# Tuning an antibody against a response regulator

The starting design is an antibody Fv modelled against a response regulator transcription factor from Actinomycetes, or possibly one domain of it. Every structure and effect described here comes from computer prediction and assessment of the modelled interface, not from experiment.

Target: RAVKEAELNPGRFNPSLLLTAVHAVAEGGAFFSPSVARRLLSPERIARYAEVRAAVEKFGRLTSREQEVLVRLSRGATNSEIAQSMHLAPGTIKAHVSSILRTTGARNRVEASLIAIYAKESSL

Starting design: VH: EVQLQQSGTVLARPGTSVKMSCKASGYTFTDFIMHWVKQRPGQGLEWIGSIEPSNGNTNYKQKFKGKAKLTAVTSASTAYMEVNSLTNEDSAVYYCTRERDKGPPEYWGQGTLVTVSA VL: DIQMTQTTSSLSASLGDRVTIGCRASQDIGWLVNWYQQKPDGAVRLLIYYASFLQSGVPSRFSGSGSGTHFSLTISNLEQEDIGTYFCHQTDMMPWTFGSGTKLEIK

A model of the two together, with the target as the first chain:
Amino acid sequence: RAVKEAELNPGRFNPSLLLTAVHAVAEGGAFFSPSVARRLLSPERIARYAEVRAAVEKFGRLTSREQEVLVRLSRGATNSEIAQSMHLAPGTIKAHVSSILRTTGARNRVEASLIAIYAKESSL
Amino acid sequence: EVQLQQSGTVLARPGTSVKMSCKASGYTFTDFIMHWVKQRPGQGLEWIGSIEPSNGNTNYKQKFKGKAKLTAVTSASTAYMEVNSLTNEDSAVYYCTRERDKGPPEYWGQGTLVTVSA
Amino acid sequence: DIQMTQTTSSLSASLGDRVTIGCRASQDIGWLVNWYQQKPDGAVRLLIYYASFLQSGVPSRFSGSGSGTHFSLTISNLEQEDIGTYFCHQTDMMPWTFGSGTKLEIK
């Protein structure tokens, strides 16, 4: 839907805009205006994509228990709540959290939680 | 290749016990928890419990405490389940299943059919 | 215990169809839901884990979605080998619980 501007003035295309429109049409897509294209390819969106890819790799390095601990952390569960839900000792959960931080390079539980959130986004 | 080979079909009478086996190969038996699951004919799957082979620690669904007993013999890489005081309600296929290295249970035995009839 | 409900007990569909199987949890379980296929011979295979992650070796025509209490498994371009019963499974709280299953048959 983000590509309606070329439709407004078909006889007056900027050469760069024309090439963009030709590629979009040739690939079965809609033409993108320069302002919409800048949003789609913005430094923020590109950085977000890189973060998601990194999170997928980091999540994949965790064991299954560490992954399930991390998913619960990302939902706001305490170590005690995680221990109860998984039928594990609280000390075991603390050790898993420490291992998650070490394995992923996350500095704290919040950074670790974002890894699970971003890994989930990529699976969609 | 990870494989879980379960013991064969059992025909049992009410009031007796059955002990079934799940022999693991293709991985270090003591590194992973083994789970057991029950499926009555035409019904869904029901978790029974689990055993950590390295130390023998078990965890049971409440209804199976005292009904099922999980053990493991690490030298044989084999987990066992004994179901006592058999009734018709115990007629089912019983599966063993191992945790994934990363994720939920992925490796399942072929199942052991237990039929309890008078 | 968390109850997992699959309201559709059986489905009949044609080769090439797109089918969707639903599953509902009795409480919010985040995305700690898995989907299993049980073949007619009893063999059980993990298809989808954590609601939407595709298990290695499973065809991409299988997909999962959902979070909280509502989850679904979708099979696109249905093939003969897809005959079987599909179960959802939650691992958020012990004891683990499974849905009652949805049997898929090909017309």
């Amino acid at each position: 839907r983000a590509v309606k501007e070329a439709e407004l003035n078909p006889g007056r295309f900027n050469p760069s805009l024309l090439l963009t429109a030709v590629h979009a049409v040739a690939e079965g897509g809609a033409f993108f205006s320069p302002s919409v294209a800048r949003r789609l390819l913005s430094p923020e969106r590109i950085a977000r994509y890189a973060e998601v890819r990194a999170a997928v790799e980091k999540f994949g390095r965790l064991t299954s228990r560490e992954q399930e601990v991390l998913v619960r952390l990302s939902r706001g569960a305490t170590n005690s709540e995680i221990a109860q839900s998984m039928h594990l000792a609280p000390g075991t959960i603390k050790a898993h959290v420490s291992s998650i931080l070490r394995t992923t390079g996350a500095r704290n539980r919040v950074e670790a939680s974002l890894i699970a959130i971003y890994a989930k986004e990529s699976s969609l | 290749e990870v494989q879980l080979q379960q013991s064969g079909t059992v025909l049992a009478r009410p009031g007796t016990s059955v002990k079934m086996s799940c022999k693991a190969s293709g991985y270090t038996f003591t590194d992973f928890i083994m789970h057991w699951v029950k499926q009555r004919p035409g019904q869904g799957l029901e978790w029974i419990g689990s055993i950590e082979p390295s130390n023998g620690n078990t965890n049971y669904k409440q209804k199976f405490k005292g009904k099922a007993k999980l053990t493991a013999v690490t030298s044989a890489s084999t987990a066992y389940m004994e179901v006592n005081s058999l009734t018709n309600e115990d007629s089912a296929v019983y599966y063993c299943t191992r945790e994934r290295d990363k994720g939920p249970p992925e490796y399942w035995g072929q199942g052991t059919l237990v039929t309890v009839s008078a | 215990d968390i109850q997992m409900t699959q309201t559709t007990s059986s489905l009949s569909a044609s080769l090439g169809d797109r089918v969707t199987i639903g599953c509902r949890a009795s409480q919010d379980i985040g995305w700690l839901v898995n989907w299993y296929q049980q073949k007619p011979d009893g063999a059980v295979r993990l298809l989808i884990y954590y609601a939407s992650f595709l298990q290695s070796g499973v065809p991409s025509r299988f997909s999962g979605s959902g979070s909280g209490t509502h989850f679904s498994l979708t099979i696109s371009n249905l093939e003969q080998e897809d005959i079987g019963t599909y179960f959802c499974h939650q691992t958020d709280m012990m004891p683990w619980t499974f849905g009652s299953g949805t049997k898929l048959e090909i017309k």

H: and L: mark the antibody's heavy and light chains, each numbered sequentially. Residues without a prefix, such as the histidine H87, belong to the target.

The Fv sits on a mostly helical surface. CDR-H3 lies along G60 to S64, CDR-L1 and CDR-L2 cover F59, V71 and K120, and CDR-L3 reaches R72, R75 and S85 to H87. Each round alters the parent, the best design so far.

## Round 1

Problem: What does H:D101->F do in CDR-H3?

Solution: It is predicted to be deleterious. The aspartate makes a backbone-to-backbone hydrogen bond with S64, whereas the variant cannot be placed reliably. Phenylalanine could offer the same backbone atoms, so its bulky ring may simply suit this polar spot poorly.

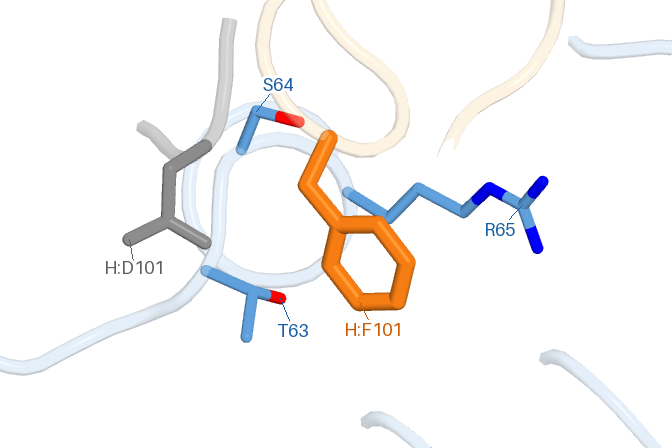
H:D101->F overlaid on the parent's pose near T63, S64 and R65, with the old side chain gray, the new one orange and target residues blue. Only one of the repeated predictions is pictured each time, with dashes for its possible hydrogen bonds; the text follows the consensus of the predictions, so the two can differ.

## Round 2

Problem: How does L:G30->S in CDR-L1 fare?

Solution: The variant is predicted to bind much worse, and its pose is uncertain. The glycine only grazes R75, which explains little. Perhaps the loop needs a backbone shape that glycine adopts most easily.

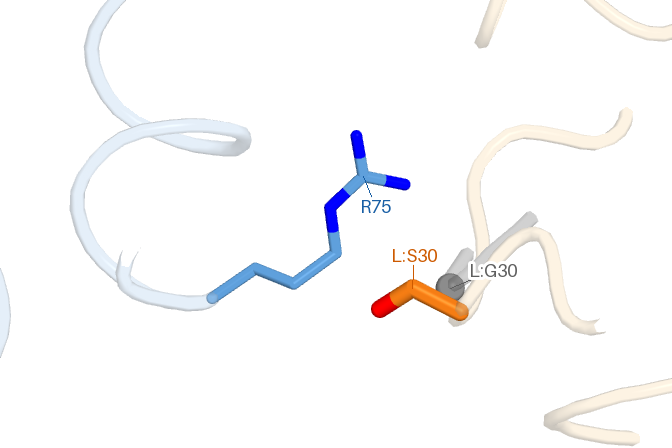
L:G30->S beside R75.

## Round 3

Problem: What follows from pairing H:E99->T in CDR-H3 with L:W31->F in CDR-L1?

Solution: The pair is predicted to be strongly deleterious, leaving no dependable pose. In the parent, H:E99 brushes S64 and R65, while L:W31 rests against V71, A116 and K120. Either the lost charge or the smaller ring could be responsible.

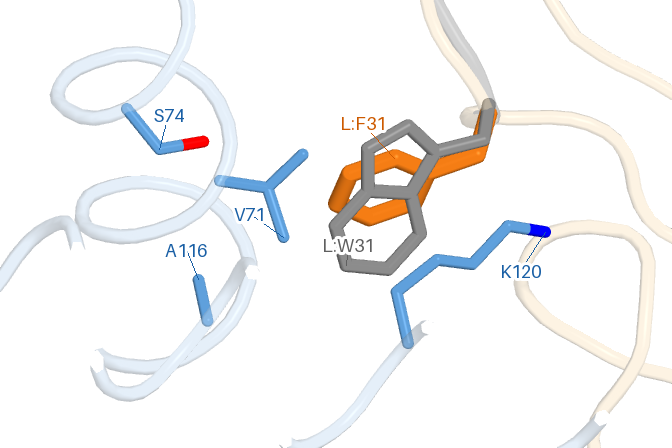
L:W31->F overlaid on the parent's pose near V71, S74, A116 and K120.

## Round 4

Problem: What if CDR-L3 takes L:T91->D and L:D92->Y, shifting its acid by one position?

Solution: Predicted binding is far worse, with no convincing placement. Both original residues hydrogen-bond to R72 through the backbone, and L:D92 forms salt bridges with R72 and R75. Tyrosine cannot supply that charge and an acid next door may not replace it, though the two effects cannot be separated.

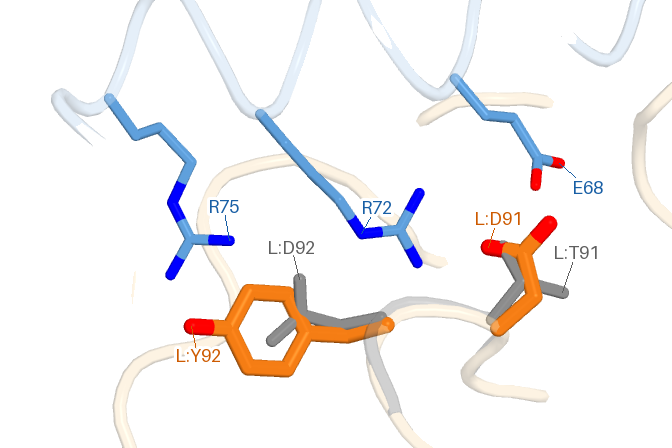
L:T91->D and L:D92->Y overlaid on the parent's pose near E68, R72 and R75.

## Round 5

Problem: How do H:K102->D in CDR-H3 and L:I29->A in CDR-L1 act together?

Solution: They are predicted to be highly deleterious, and the pose is unresolved. The lysine lies against G60, R61 and L62 and hydrogen-bonds to the G60 backbone, a role that a short acid seems ill suited to. L:I29 scarcely meets R75, but shrinking it could also unsettle its loop.

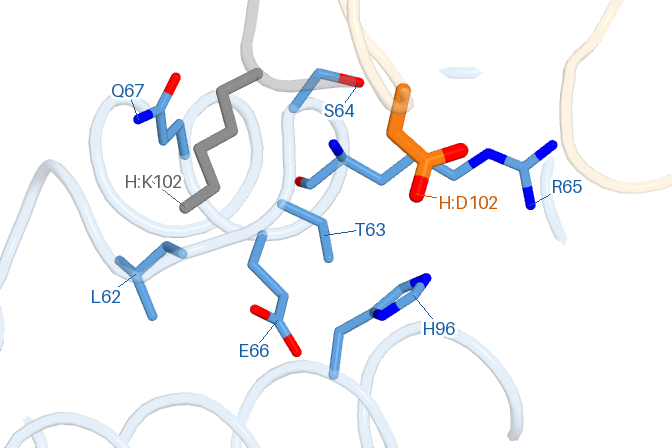
H:K102->D overlaid on the parent's pose near L62 to Q67 and H96.

## Round 6

Problem: What is the effect of H:I33->E in CDR-H1?

Solution: It is predicted to be neutral, so the parent stays. The isoleucine's packing against R65 gives way to a salt bridge with that arginine. The charge pair may only repay the lost packing and the cost of shedding water.

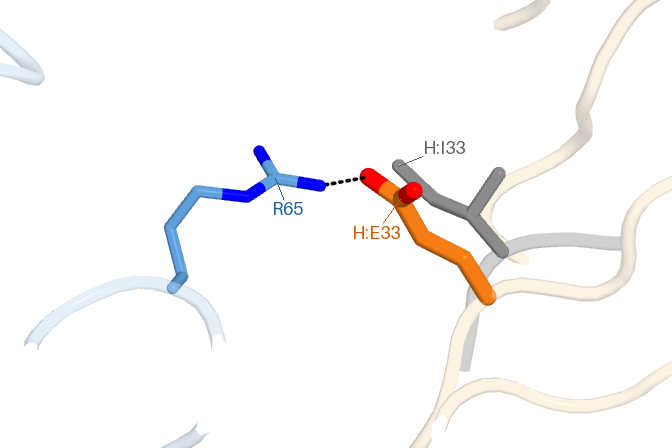
H:I33->E beside R65.

## Round 7

Problem: What happens with L:W31->M in CDR-L1?

Solution: This design is predicted to bind much worse and has no trustworthy pose. Methionine is hydrophobic, but its slim, flexible chain probably cannot match the tryptophan's broad contact with V71, A116 and K120.

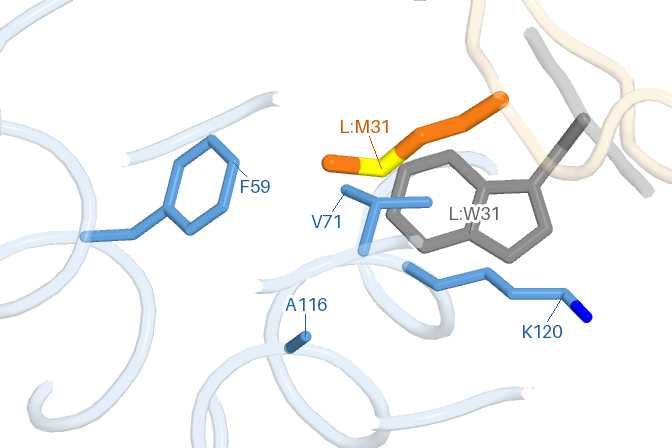
L:W31->M near F59, V71, A116 and K120.

## Round 8

Problem: How does CDR-H3 respond to H:G103->N?

Solution: The change is predicted to be strongly beneficial, and the variant becomes the parent. The glycine skims S64 and Q67, and the asparagine only skims G60, but H:R100 now packs against S64 and hydrogen-bonds to Q67. Meanwhile, H:D101 loses its backbone bond with S64, H:K102 its packing on G60, and L:D28 its backbone bond to R75. The gain seems indirect, perhaps from a reshaped loop.

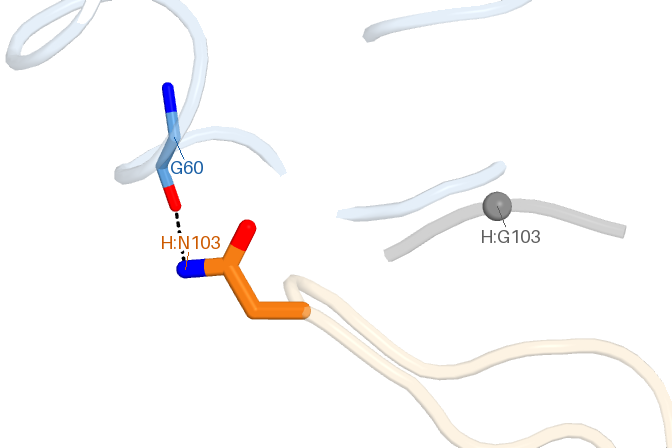
H:G103->N near G60, with the previous binder overlaid on the new pose.

## Round 9

Problem: With H:N103 in place, what does L:W31->M do?

Solution: It is predicted to be strongly deleterious. Methionine keeps the contacts with V71 and K120 but misses A116. L:Y50 also loses its backbone hydrogen bond to K120, and H:R100 its packing on S64, suggesting that the large ring helps seat other residues too.

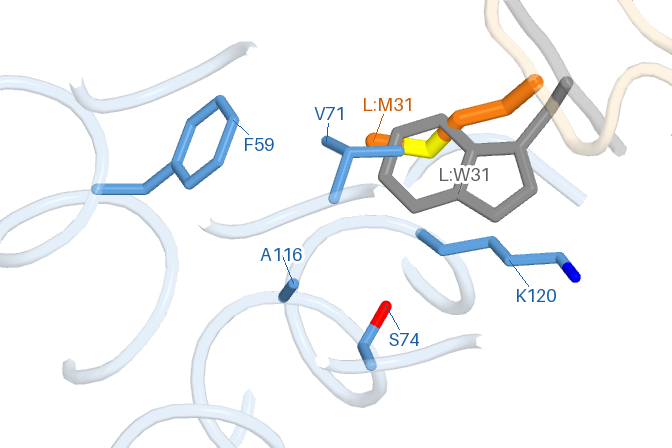
L:W31->M near F59, V71, S74, A116 and K120.

## Round 10

Problem: What comes of L:I29->V in CDR-L1 with L:M94->S in CDR-L3?

Solution: The variant is predicted to bind far worse. Valine grazes R75 just as isoleucine does. Serine preserves the backbone hydrogen bond with S85 but gives up the methionine's packing against M86 and H87. That loss is a plausible cause, although the valine may contribute.

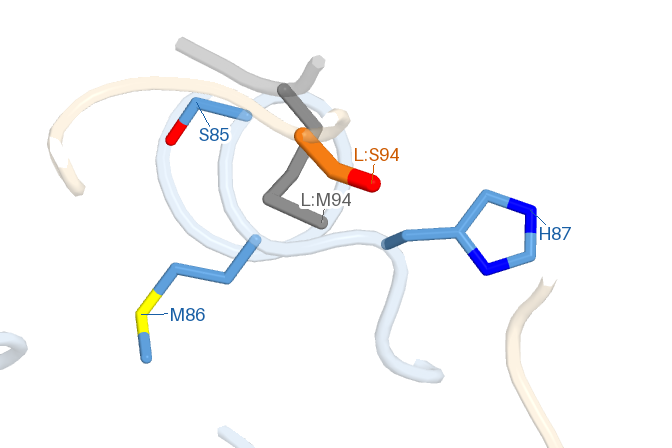
L:M94->S near S85, M86 and H87.

## Round 11

Problem: How does H:P104->K in CDR-H3 combine with L:I29->L in CDR-L1?

Solution: Together they are predicted to be beneficial, and both pass into the new parent. Neither proline nor lysine touches the target consistently, and leucine, like isoleucine, only brushes R75. Elsewhere, H:D101 gains packing on T63 and a hydrogen bond to the S64 backbone, while packing is lost between H:I33 and R65, H:R100 and S64, and H:K102 and L62. Removing proline might let the loop resettle, but neither change can be credited alone.

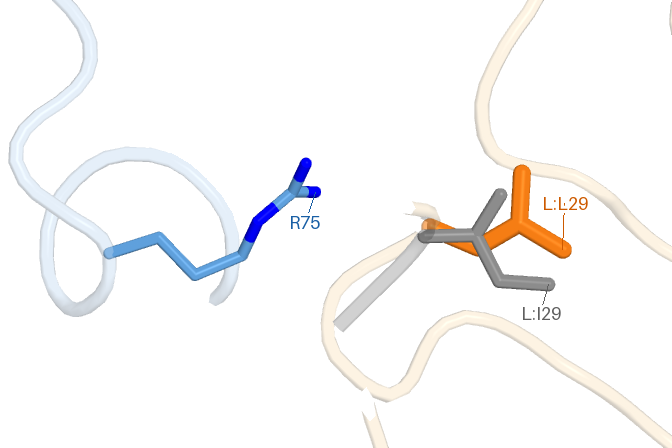
L:I29->L beside R75.

## Round 12

Problem: What results from H:D101->E in CDR-H3 plus L:F53->A in CDR-L2?

Solution: A large deleterious effect is predicted, with no reliable pose. Alanine removes a ring that lies against F59, A119, K120 and S123. Glutamate keeps the charge but may be too long for the aspartate's contacts with T63 and S64. Either could matter.

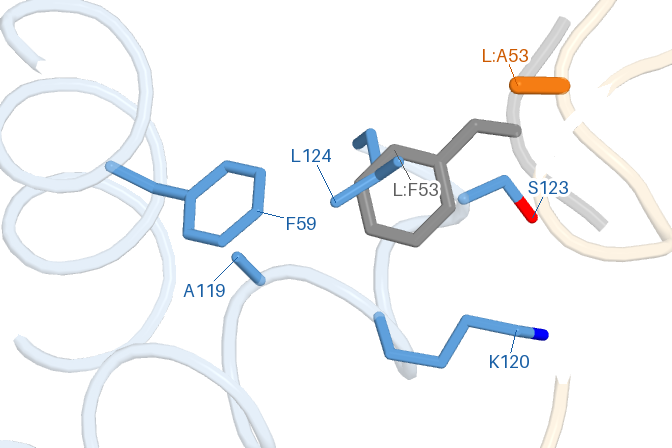
L:F53->A near F59, A119, K120, S123 and L124.

## Round 13

Problem: What does L:M94->N do in CDR-L3?

Solution: Much worse binding is predicted. Asparagine still meets H87 but loses the packing on M86 and the backbone bond with S85. New packing of H:K102 on R61 and H:N103 on G60 does not compensate. Both serine and asparagine miss M86, which suggests that this site prefers a long, nonpolar side chain.

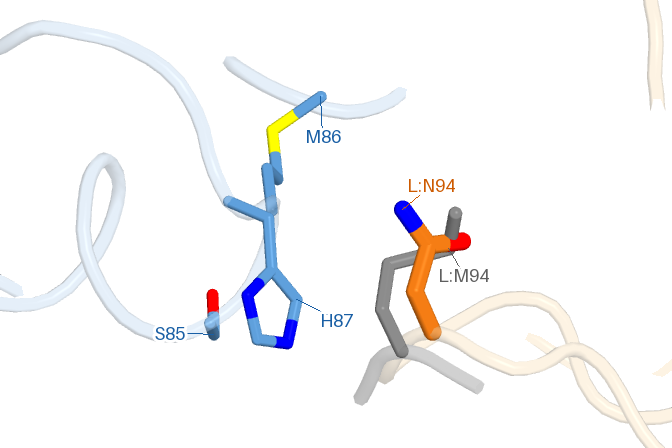
L:M94->N near S85, M86 and H87.

## Round 14

Problem: How does L:W31->M fare now that its neighbourhood includes L:L29?

Solution: Once more it is predicted to be highly deleterious. V71 and K120 remain in contact, but A116 and the L:Y50 backbone bond to K120 are lost. H:K102 gains packing on L62 and L:L29 a backbone bond to R75, yet these apparently cannot make up for the ring.

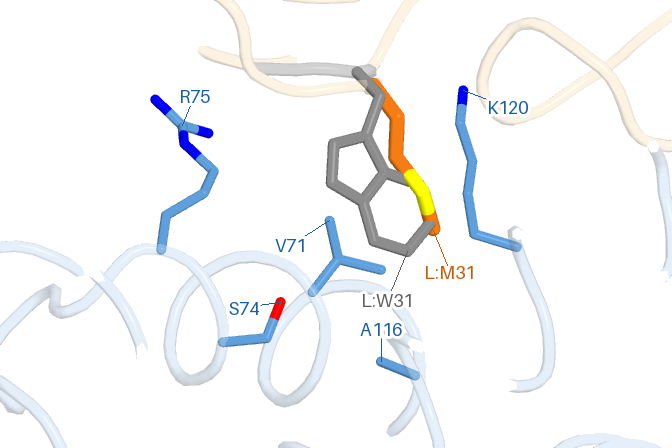
L:W31->M near V71, S74, R75, A116 and K120.

## Round 15

Problem: What happens when H:I33->E in CDR-H1 joins H:P105->K in CDR-H3?

Solution: The pair is predicted to be neutral and is not kept. Glutamate turns a glancing contact with R65 into a salt bridge, while position H:105 has no lasting target contact with either residue. As in round 6, the added bridge brings no evident net gain.

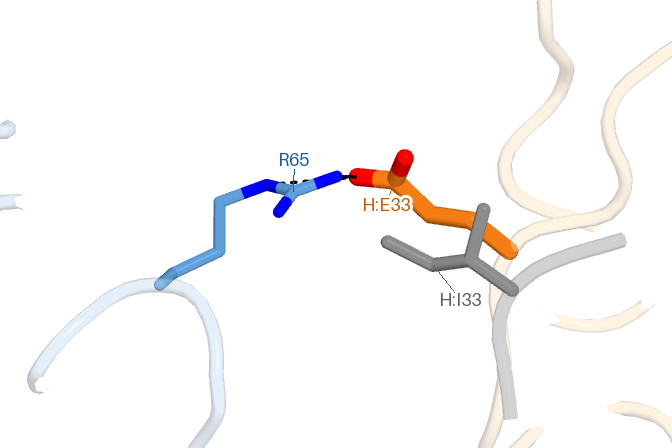
H:I33->E beside R65.

## Round 16

Problem: What is the effect of L:F53->L in CDR-L2?

Solution: The variant is predicted to bind far worse, and its placement is uncertain. Leucine keeps the hydrophobic character but lacks the flat ring that spans F59, A119, K120 and S123. Like the alanine variant, this points to a need for aromatic size and shape.

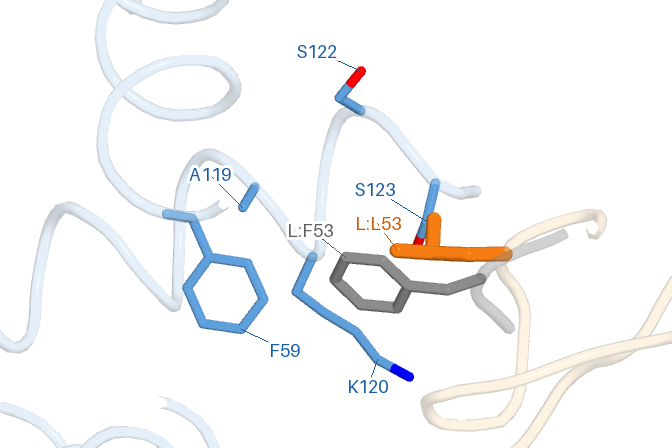
L:F53->L overlaid on the parent's pose near F59, A119, K120, S122 and S123.

## What this target asks of a binder

The best design, from round 11, carries H:G103->N, H:P104->K and L:I29->L. It has a confidently modelled interface and is predicted to bind far better than the start.

Final design: VH: EVQLQQSGTVLARPGTSVKMSCKASGYTFTDFIMHWVKQRPGQGLEWIGSIEPSNGNTNYKQKFKGKAKLTAVTSASTAYMEVNSLTNEDSAVYYCTRERDKNKPEYWGQGTLVTVSA VL: DIQMTQTTSSLSASLGDRVTIGCRASQDLGWLVNWYQQKPDGAVRLLIYYASFLQSGVPSRFSGSGSGTHFSLTISNLEQEDIGTYFCHQTDMMPWTFGSGTKLEIK

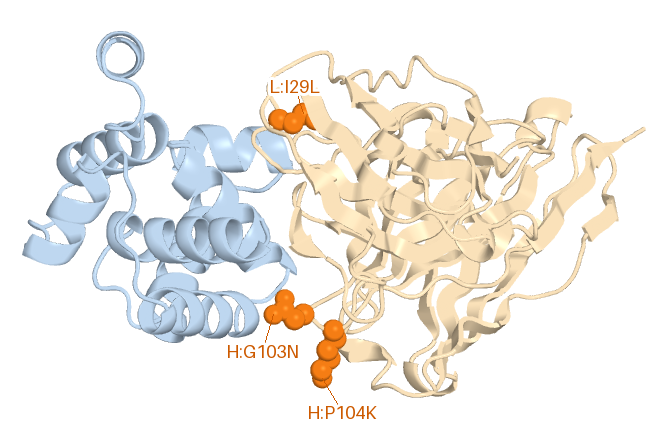
The whole final complex, with the target pale blue, the binder pale orange and side chains that differ from the start as orange spheres.

The predictions favor aromatic rings on the helical face: tryptophan at L:31 over V71, A116 and K120, and phenylalanine at L:53 by F59 and A119. L:Y50, never varied, also packs there and hydrogen-bonds to Q67 and K120. In CDR-L3, they favor a long, nonpolar L:M94 against M86 and H87 and, less certainly, an acid at L:92 facing R72 and R75.

Along T63 to Q67, the favored CDR-H3 is polar: H:E99 pairs with R65, albeit near the like-charged E68, H:R100 bonds to S64 and Q67, and H:D101 and H:K102 meet T63. The predicted gains come from positions that hardly touch the target, most clearly H:N103, so loop shape probably matters.

The predictions argue against shrinking the L:31 or L:53 rings, shortening L:M94 to a polar residue, putting a bulky ring at H:101, or replacing L:G30 with serine. An extra salt bridge from H:33 to R65 is tolerated but offers no predicted advantage.